Mutations in a minibinder against ExbD

The target was the biopolymer transport protein ExbD from Pseudomonadota, modelled with this sequence: MTPQPPMPDPVKNKVGVDADGVIRWNGAAIDRLTLRQYLAASLRMPVEPELQFQPDAAARYLAVDEVLADIRRSGVTKLGFVGNERYRDF

The starting binder, and first baseline, was: SFVDDMIEVFRYLWKIISAEKAGDDEEAEKLAKELEEFIKKAVKGGEISADELEYLINMIEKEEIFSKDPRIKRLVEVLKELLKKMQ

Predicted complex (target, then binder):
């Protein structure tokens, strides 16, 4: 039995940082190594999926900044920022 | 690239919010001035087009934690004036 790691969704993925600094990819807690792997996997897909970055309002700057640095280094080109459910424009 | 500029803008915005939560209004004001200068420099240098500046303004206004912040609201007004000059 092989654990099924979260794979990038082919259309849209959400990355967040919670108040405790935990990185979440589509809700699943991950570390920075896994984040970099998912970002790289996204770029290898036939069509690059959208990446939405939504840190928790209470997330500390340093934790948010580390994730942004990983996103920048990855080379993704479809980056957006998502508010709460009341803001669904894209 | 514009993605790099978007990330830098977001880094500044989050740092401003963090400074305000820490009660460091002096740092928040310094950061807001730096962000304004960053955007003006990028526009003047051709790194940010009018369409891209409009996208940034909309992105900021769609995020509640930014759009309700008085300091960021003042920044947005400056950016809208810059956009008018570009058109």
């Amino acid at each position: 039995m092989t654990p099924q790691p979260p794979m990038p969704d082919p259309v849209k993925n959400k990355v967040g940082v919670d108040a405790d600094g935990v990185i979440r990819w589509n809700g699943a807690a991950i570390d920075r190594l896994t984040l970099r792997q998912y970002l790289a996997a996204s770029l290898r897909m036939p069509v690059e999926p959208e990446l939405q970055f939504q840190p928790d309002a209470a997330a500390r700057y340093l934790a948010v900044d580390e994730v942004l640095a990983d996103i920048r280094r990855s080379g993704v080109t479809k980056l957006g920022f998502v508010g709460n459910e009341r803001y669904r424009d894209f | 690239s514009f993605v790099d500029d978007m990330i830098e803008v977001f880094r500044y915005l989050w740092k401003i919010i963090s400074a305000e939560k820490a009660g460091d209004d002096e740092e928040a004001e310094k950061l807001a001035k730096e962000l304004e200068e960053f955007i003006k420099k990028a526009v003047k240098g051709g790194e940010i087009s009018a369409d891209e500046l409009e996208y940034l303004i909309n992105m900021i206004e769609k995020e509640e934690i930014f759009s309700k912040d008085p300091r960021i609201k003042r920044l947005v007004e400056v950016l809208k004036e810059l956009l008018k000059k570009m058109q």

Every structure and binding outcome described here was predicted by computation, not measured.

(1) K21E/M59R/E63Q was predicted to weaken binding and was dropped. Binder Glu21, in helix 1, lost the lysine's hydrogen bond to the backbone of target Ala57. Binder Arg59 and Gln63 gained hydrogen bonds to the backbones of target Phe81 and Val82, but these apparently did not compensate. Binder Phe10 also lost much of its packing.

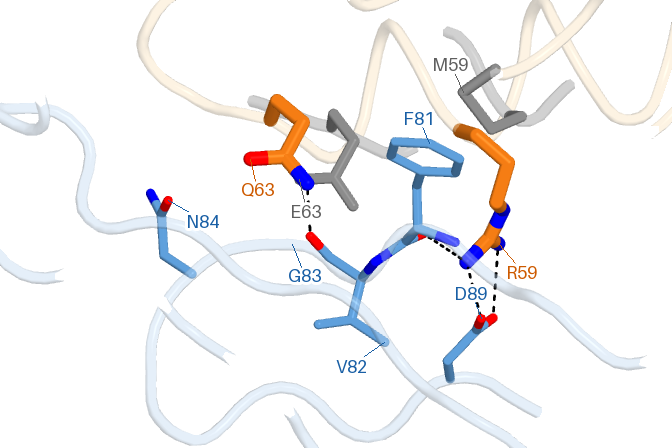
M59R and E63Q near target Phe81 and Val82, with old side chains in gray, new ones in orange and target residues in blue. Only one of the repeated predictions is pictured each time, with dashes for its possible hydrogen bonds; some don't hold up in repeat predictions, and the text doesn't count them.

(2) D4G/I7V/K62L was expected to hurt severely, and no reliable binding arrangement emerged. In the baseline, binder Ile7 rested against target Leu68, Arg72 and Leu79. Valine's shorter reach and glycine's tendency to loosen helices may both have undermined this part of helix 1.

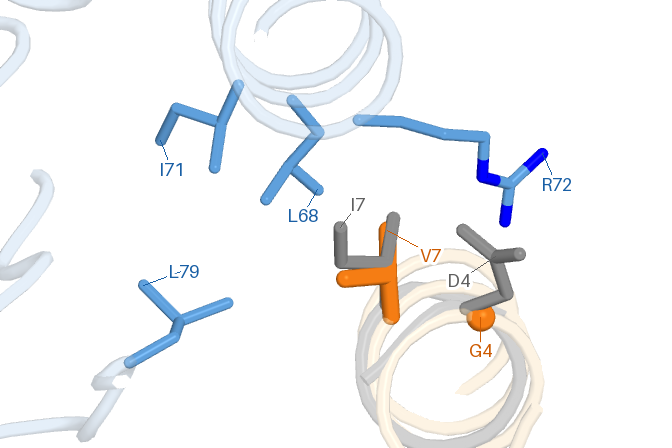
I7V and D4G, overlaid on the baseline pose, beside target Leu68, Ile71, Arg72 and Leu79.

(3) The F10Y/Y55R/M59K design was predicted to bind more weakly. Binder Tyr10, in helix 1, kept contact with target Phe53 and Phe81 but lost Pro55 and Leu68, perhaps because a hydroxyl suited this nonpolar patch poorly. The binder shifted, and both new helix 3 side chains met target Phe90, while binder Asp4 and Trp14 lost their hydrogen bonds to ExbD.

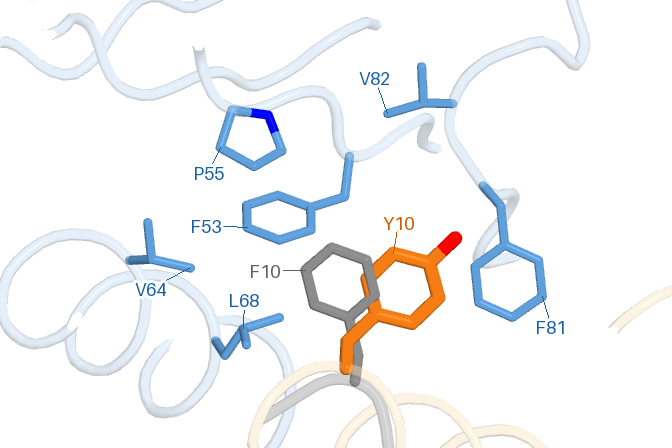
F10Y among target Phe53, Pro55, Leu68 and Phe81.

(4) I7T/E64M was predicted to be harmful. Binder Thr7 gained a hydrogen bond to target Arg72 and contact with Phe81, but gave up Leu79. Since binder position 64 made no lasting contact before or after, the likelier cause was a small polar residue in a largely hydrophobic site.

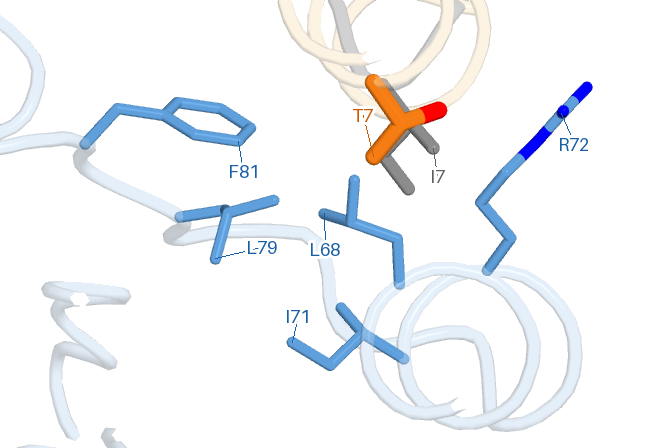
I7T with target Leu68, Arg72, Leu79 and Phe81.

(5) F10L/K62N was predicted to strengthen binding and became the baseline. Binder Leu10 retained target Leu68 and Phe81, though not Phe53 or Pro55, and binder Glu63 now reached Phe81 too. Binder Asn62 only grazed the target around Asn84. A smaller nonpolar residue may have let helix 1 settle better, but neither mutation was tested alone.

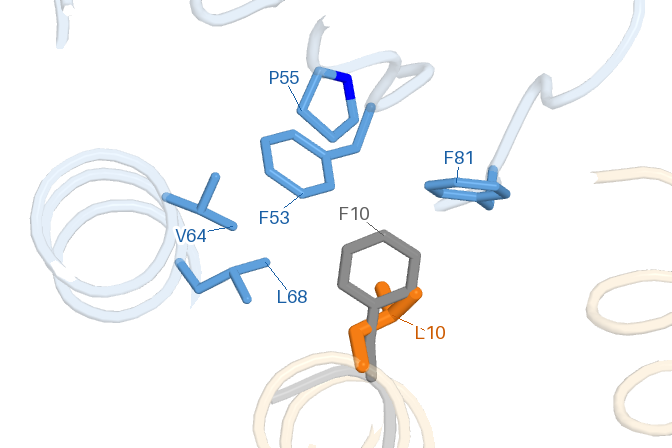
F10L among target Phe53, Pro55, Leu68 and Phe81.

(6) With R11W/I65W, the design was predicted to bind far more weakly. Binder Trp11 spread over target Tyr61, Val64, Asp65 and Leu68, but could not form the arginine's salt bridge to Asp65. Binder Trp65, in helix 4, also gained contacts, while binder Val3, Asp4 and Leu10 each lost some. The added bulk may have disturbed the seating of helix 1.

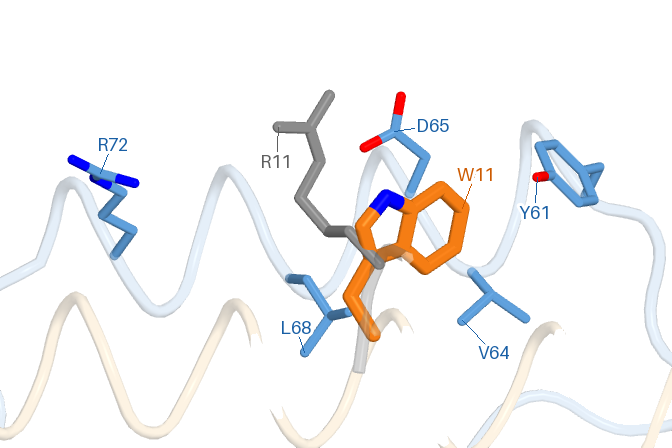
R11W beside target Tyr61, Val64, Asp65 and Leu68.

(7) M6L/K41R/E63K was predicted to be helpful, and all three mutations were carried forward. Binder Leu6 and the loop residue Lys63 lay against target Leu79 and Phe81 respectively, as their predecessors had, and binder Arg41, in helix 2, stayed off the interface. Binder Arg11 gained packing against target Asp65, but the contacts otherwise offered little explanation.

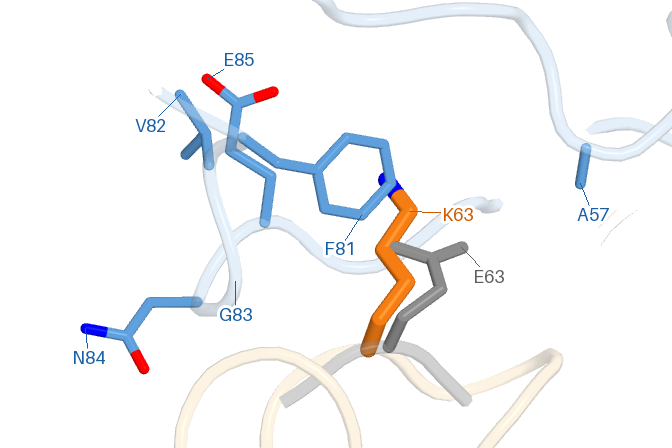
E63K near target Phe81, Val82 and Glu85.

(8) V3W/I7V/F66L was predicted to be very harmful, and the binder could not be placed with confidence. All three binder positions had supplied nonpolar contacts: Val3 to target Thr77 and Leu79, Ile7 to the patch around target Leu68, and Phe66 to target Phe81. Design 2 shared both I7V and this outcome, which cast suspicion on that mutation without isolating it.

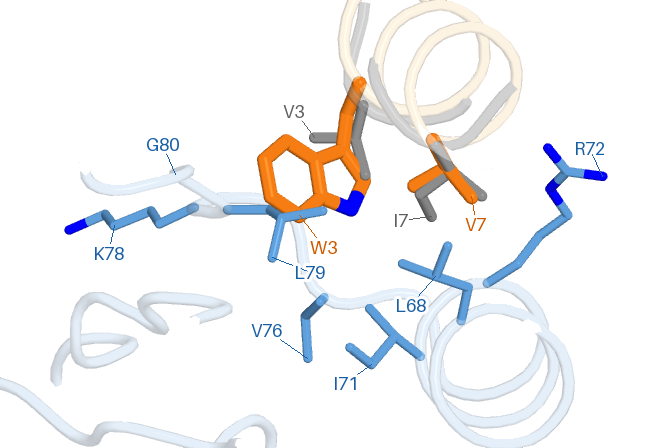
V3W and I7V, overlaid on the baseline pose, near target Leu68, Ile71, Arg72 and Leu79.

(9) R11Y/K15R/N62E was predicted to weaken binding greatly. Binder Tyr11 traded the arginine's salt bridge to target Asp65 and hydrogen bond to Tyr61 for contacts with target Leu68 and the Ala69 backbone. Binder Arg15 took over the salt bridge, and binder Glu62 met target Asn84. Together with design 6, this suggested that an aromatic ring could not replace Arg11, even with a positive charge one helical turn away.

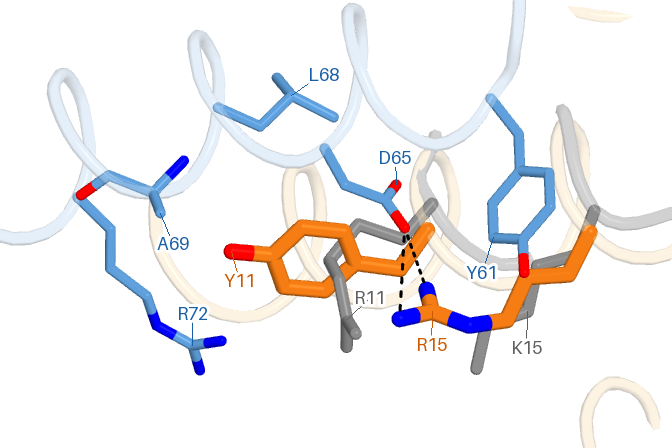
R11Y and K15R beside target Tyr61, Asp65, Leu68 and Ala69.

(10) The K21R/D51E design was predicted to bind more tightly and became the baseline. Binder Arg21 kept the hydrogen bond to the backbone of target Ala57, while binder Glu51, in helix 3, made no persistent contact. Arginine may donate that bond more favorably, and glutamate suits helices better than aspartate, but the contacts did not account for the gain.

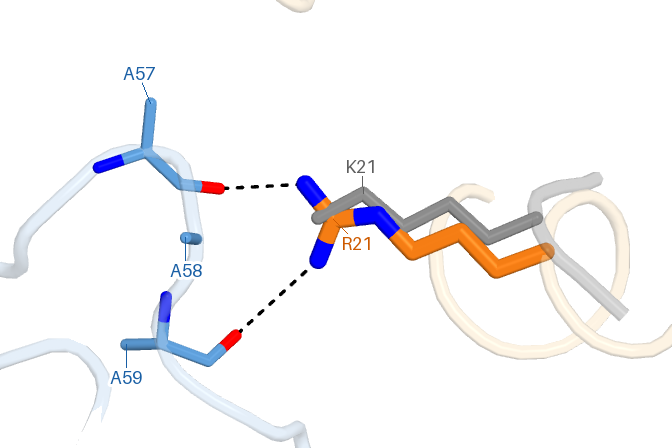
K21R next to target Ala57, Ala58 and Ala59.

(11) E52Q/K63S was predicted to be harmless but brought no clear gain, so the baseline stood. Binder Gln52, in helix 3, picked up contact with target Phe90, whereas the short Ser63 only brushed target Phe81, where the lysine had packed. The two effects were presumably small or offsetting.

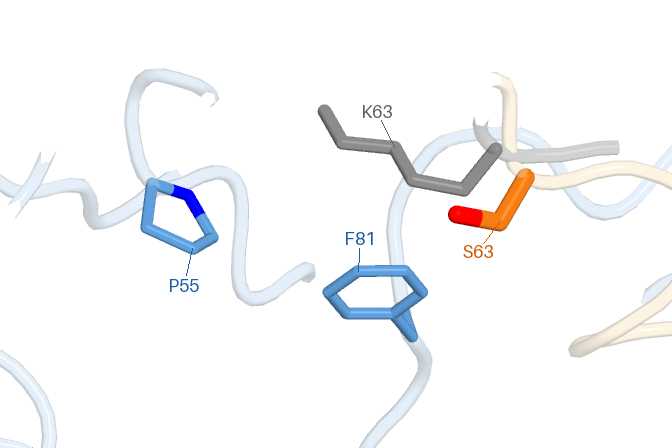
K63S with target Pro55 and Phe81.

(12) Y55F/M59Q was expected to hurt. Lacking the hydroxyl, binder Phe55 lost the hydrogen bond to the backbone of target Phe81 and moved from target Arg88 to Tyr87. Binder Gln59 bonded to the backbones of target Phe81 and Val82, while binder Trp14 lost touch with Phe81. Either the missing hydroxyl or the loss of nonpolar methionine could have been responsible.

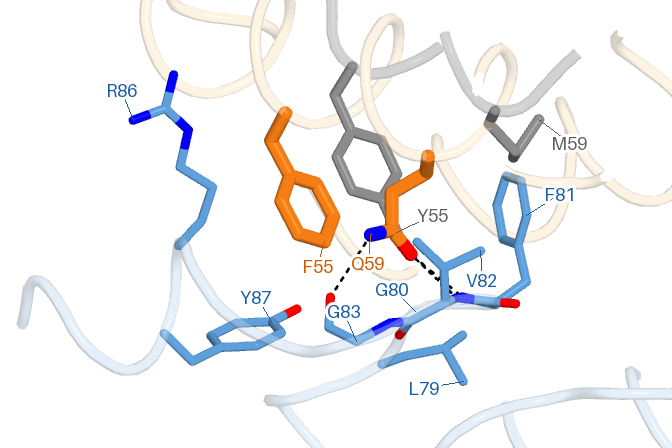
Y55F and M59Q near target Phe81, Val82 and Tyr87.

(13) S18A/E52Q was predicted to leave binding about the same and was not retained. Binder position 18, in helix 1, only skimmed target Tyr61 as either serine or alanine, so its hydroxyl appeared dispensable. Binder Gln52 again reached target Phe90 without evident benefit.

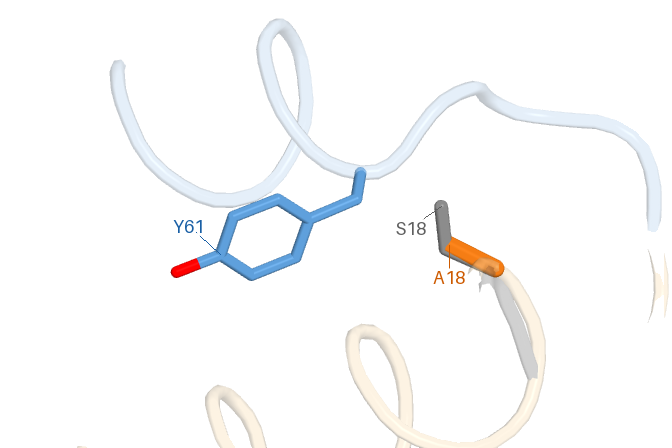
S18A beside target Tyr61.

(14) I17L/E52Q/K63S was expected neither to help nor to hurt. The design differed from design 11 only at binder position 17, where neither isoleucine nor leucine engaged the target, so that exchange appeared neutral. An added contact between binder Phe2 and target Phe90 made no apparent difference.

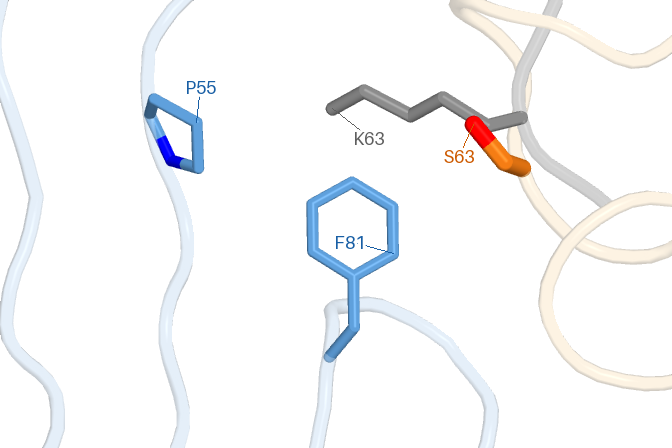
K63S near target Pro55 and Phe81.

(15) V3T/G45N was predicted to be harmless, and the baseline was kept. Binder Thr3, similar in shape to valine, stayed against target Leu79 and replaced packing against target Thr77 with a hydrogen bond to its backbone, plausibly an even trade. Binder Asn45, in helix 2, lay outside the interface.

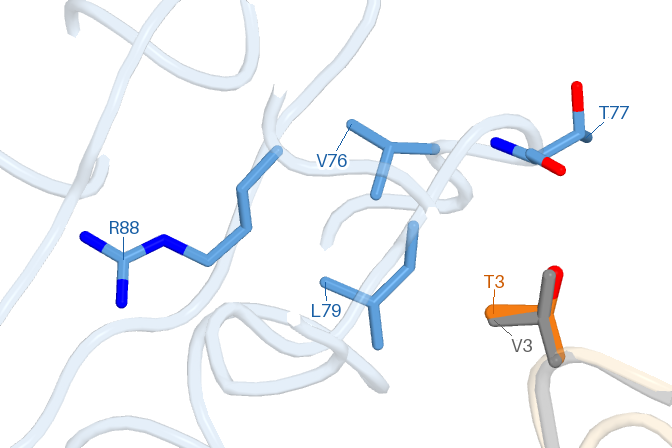
V3T beside target Val76, Thr77 and Leu79.

(16) The V3T/E52Q design was predicted to bind about as tightly as the baseline. Binder Thr3 repeated its contacts with target Thr77 and Leu79. This time binder Gln52 did not hold on to target Phe90, suggesting that the contact was marginal.

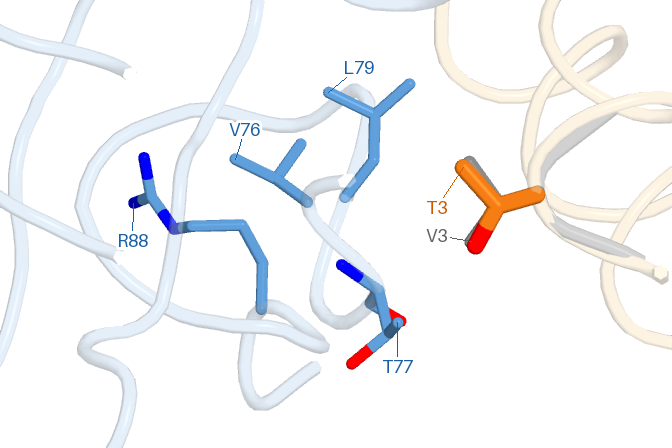
V3T with target Thr77, Leu79 and Arg88.

Design 10 was the best overall and was predicted to bind far more tightly than the starting binder, with a confidently modelled interface. It carried M6L/F10L/K21R/K41R/D51E/K62N/E63K, giving this sequence: SFVDDLIEVLRYLWKIISAERAGDDEEAEKLAKELEEFIKRAVKGGEISAEELEYLINMIENKEIFSKDPRIKRLVEVLKELLKKMQ

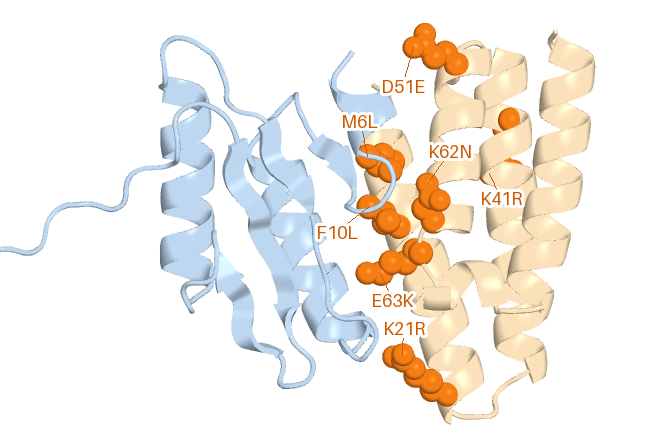
The whole final complex, with ExbD in pale blue, the binder in pale orange and side chains that differ from the start as orange spheres.

Overall, the predictions favored a nonpolar face on binder helix 1, with Leu6, Ile7 and Leu10 covering target Phe53, Leu68, Ile71, Leu79 and Phe81, and valine or threonine at binder position 3. Polar anchors flanked it: binder Arg11 engaged target Asp65 and Tyr61, and binder Arg21 bonded to the target Ala57 backbone. Binder Trp14, lodged among target Pro55, Tyr61, Val64 and Phe81, and binder Glu8, paired with target Arg72, were never varied. Binder Tyr55 bonded to the backbone of target Phe81, against which binder Met59, Lys63 and Phe66 packed.

The predictions disfavored designs with a smaller or polar residue at binder position 7, tyrosine at 10, an aromatic at 11, or a polar or charged residue at 59, although each came with other mutations. New hydrogen bonds or broader packing did not appear to repay the loss of the hydrophobic fit or the Arg11 salt bridge.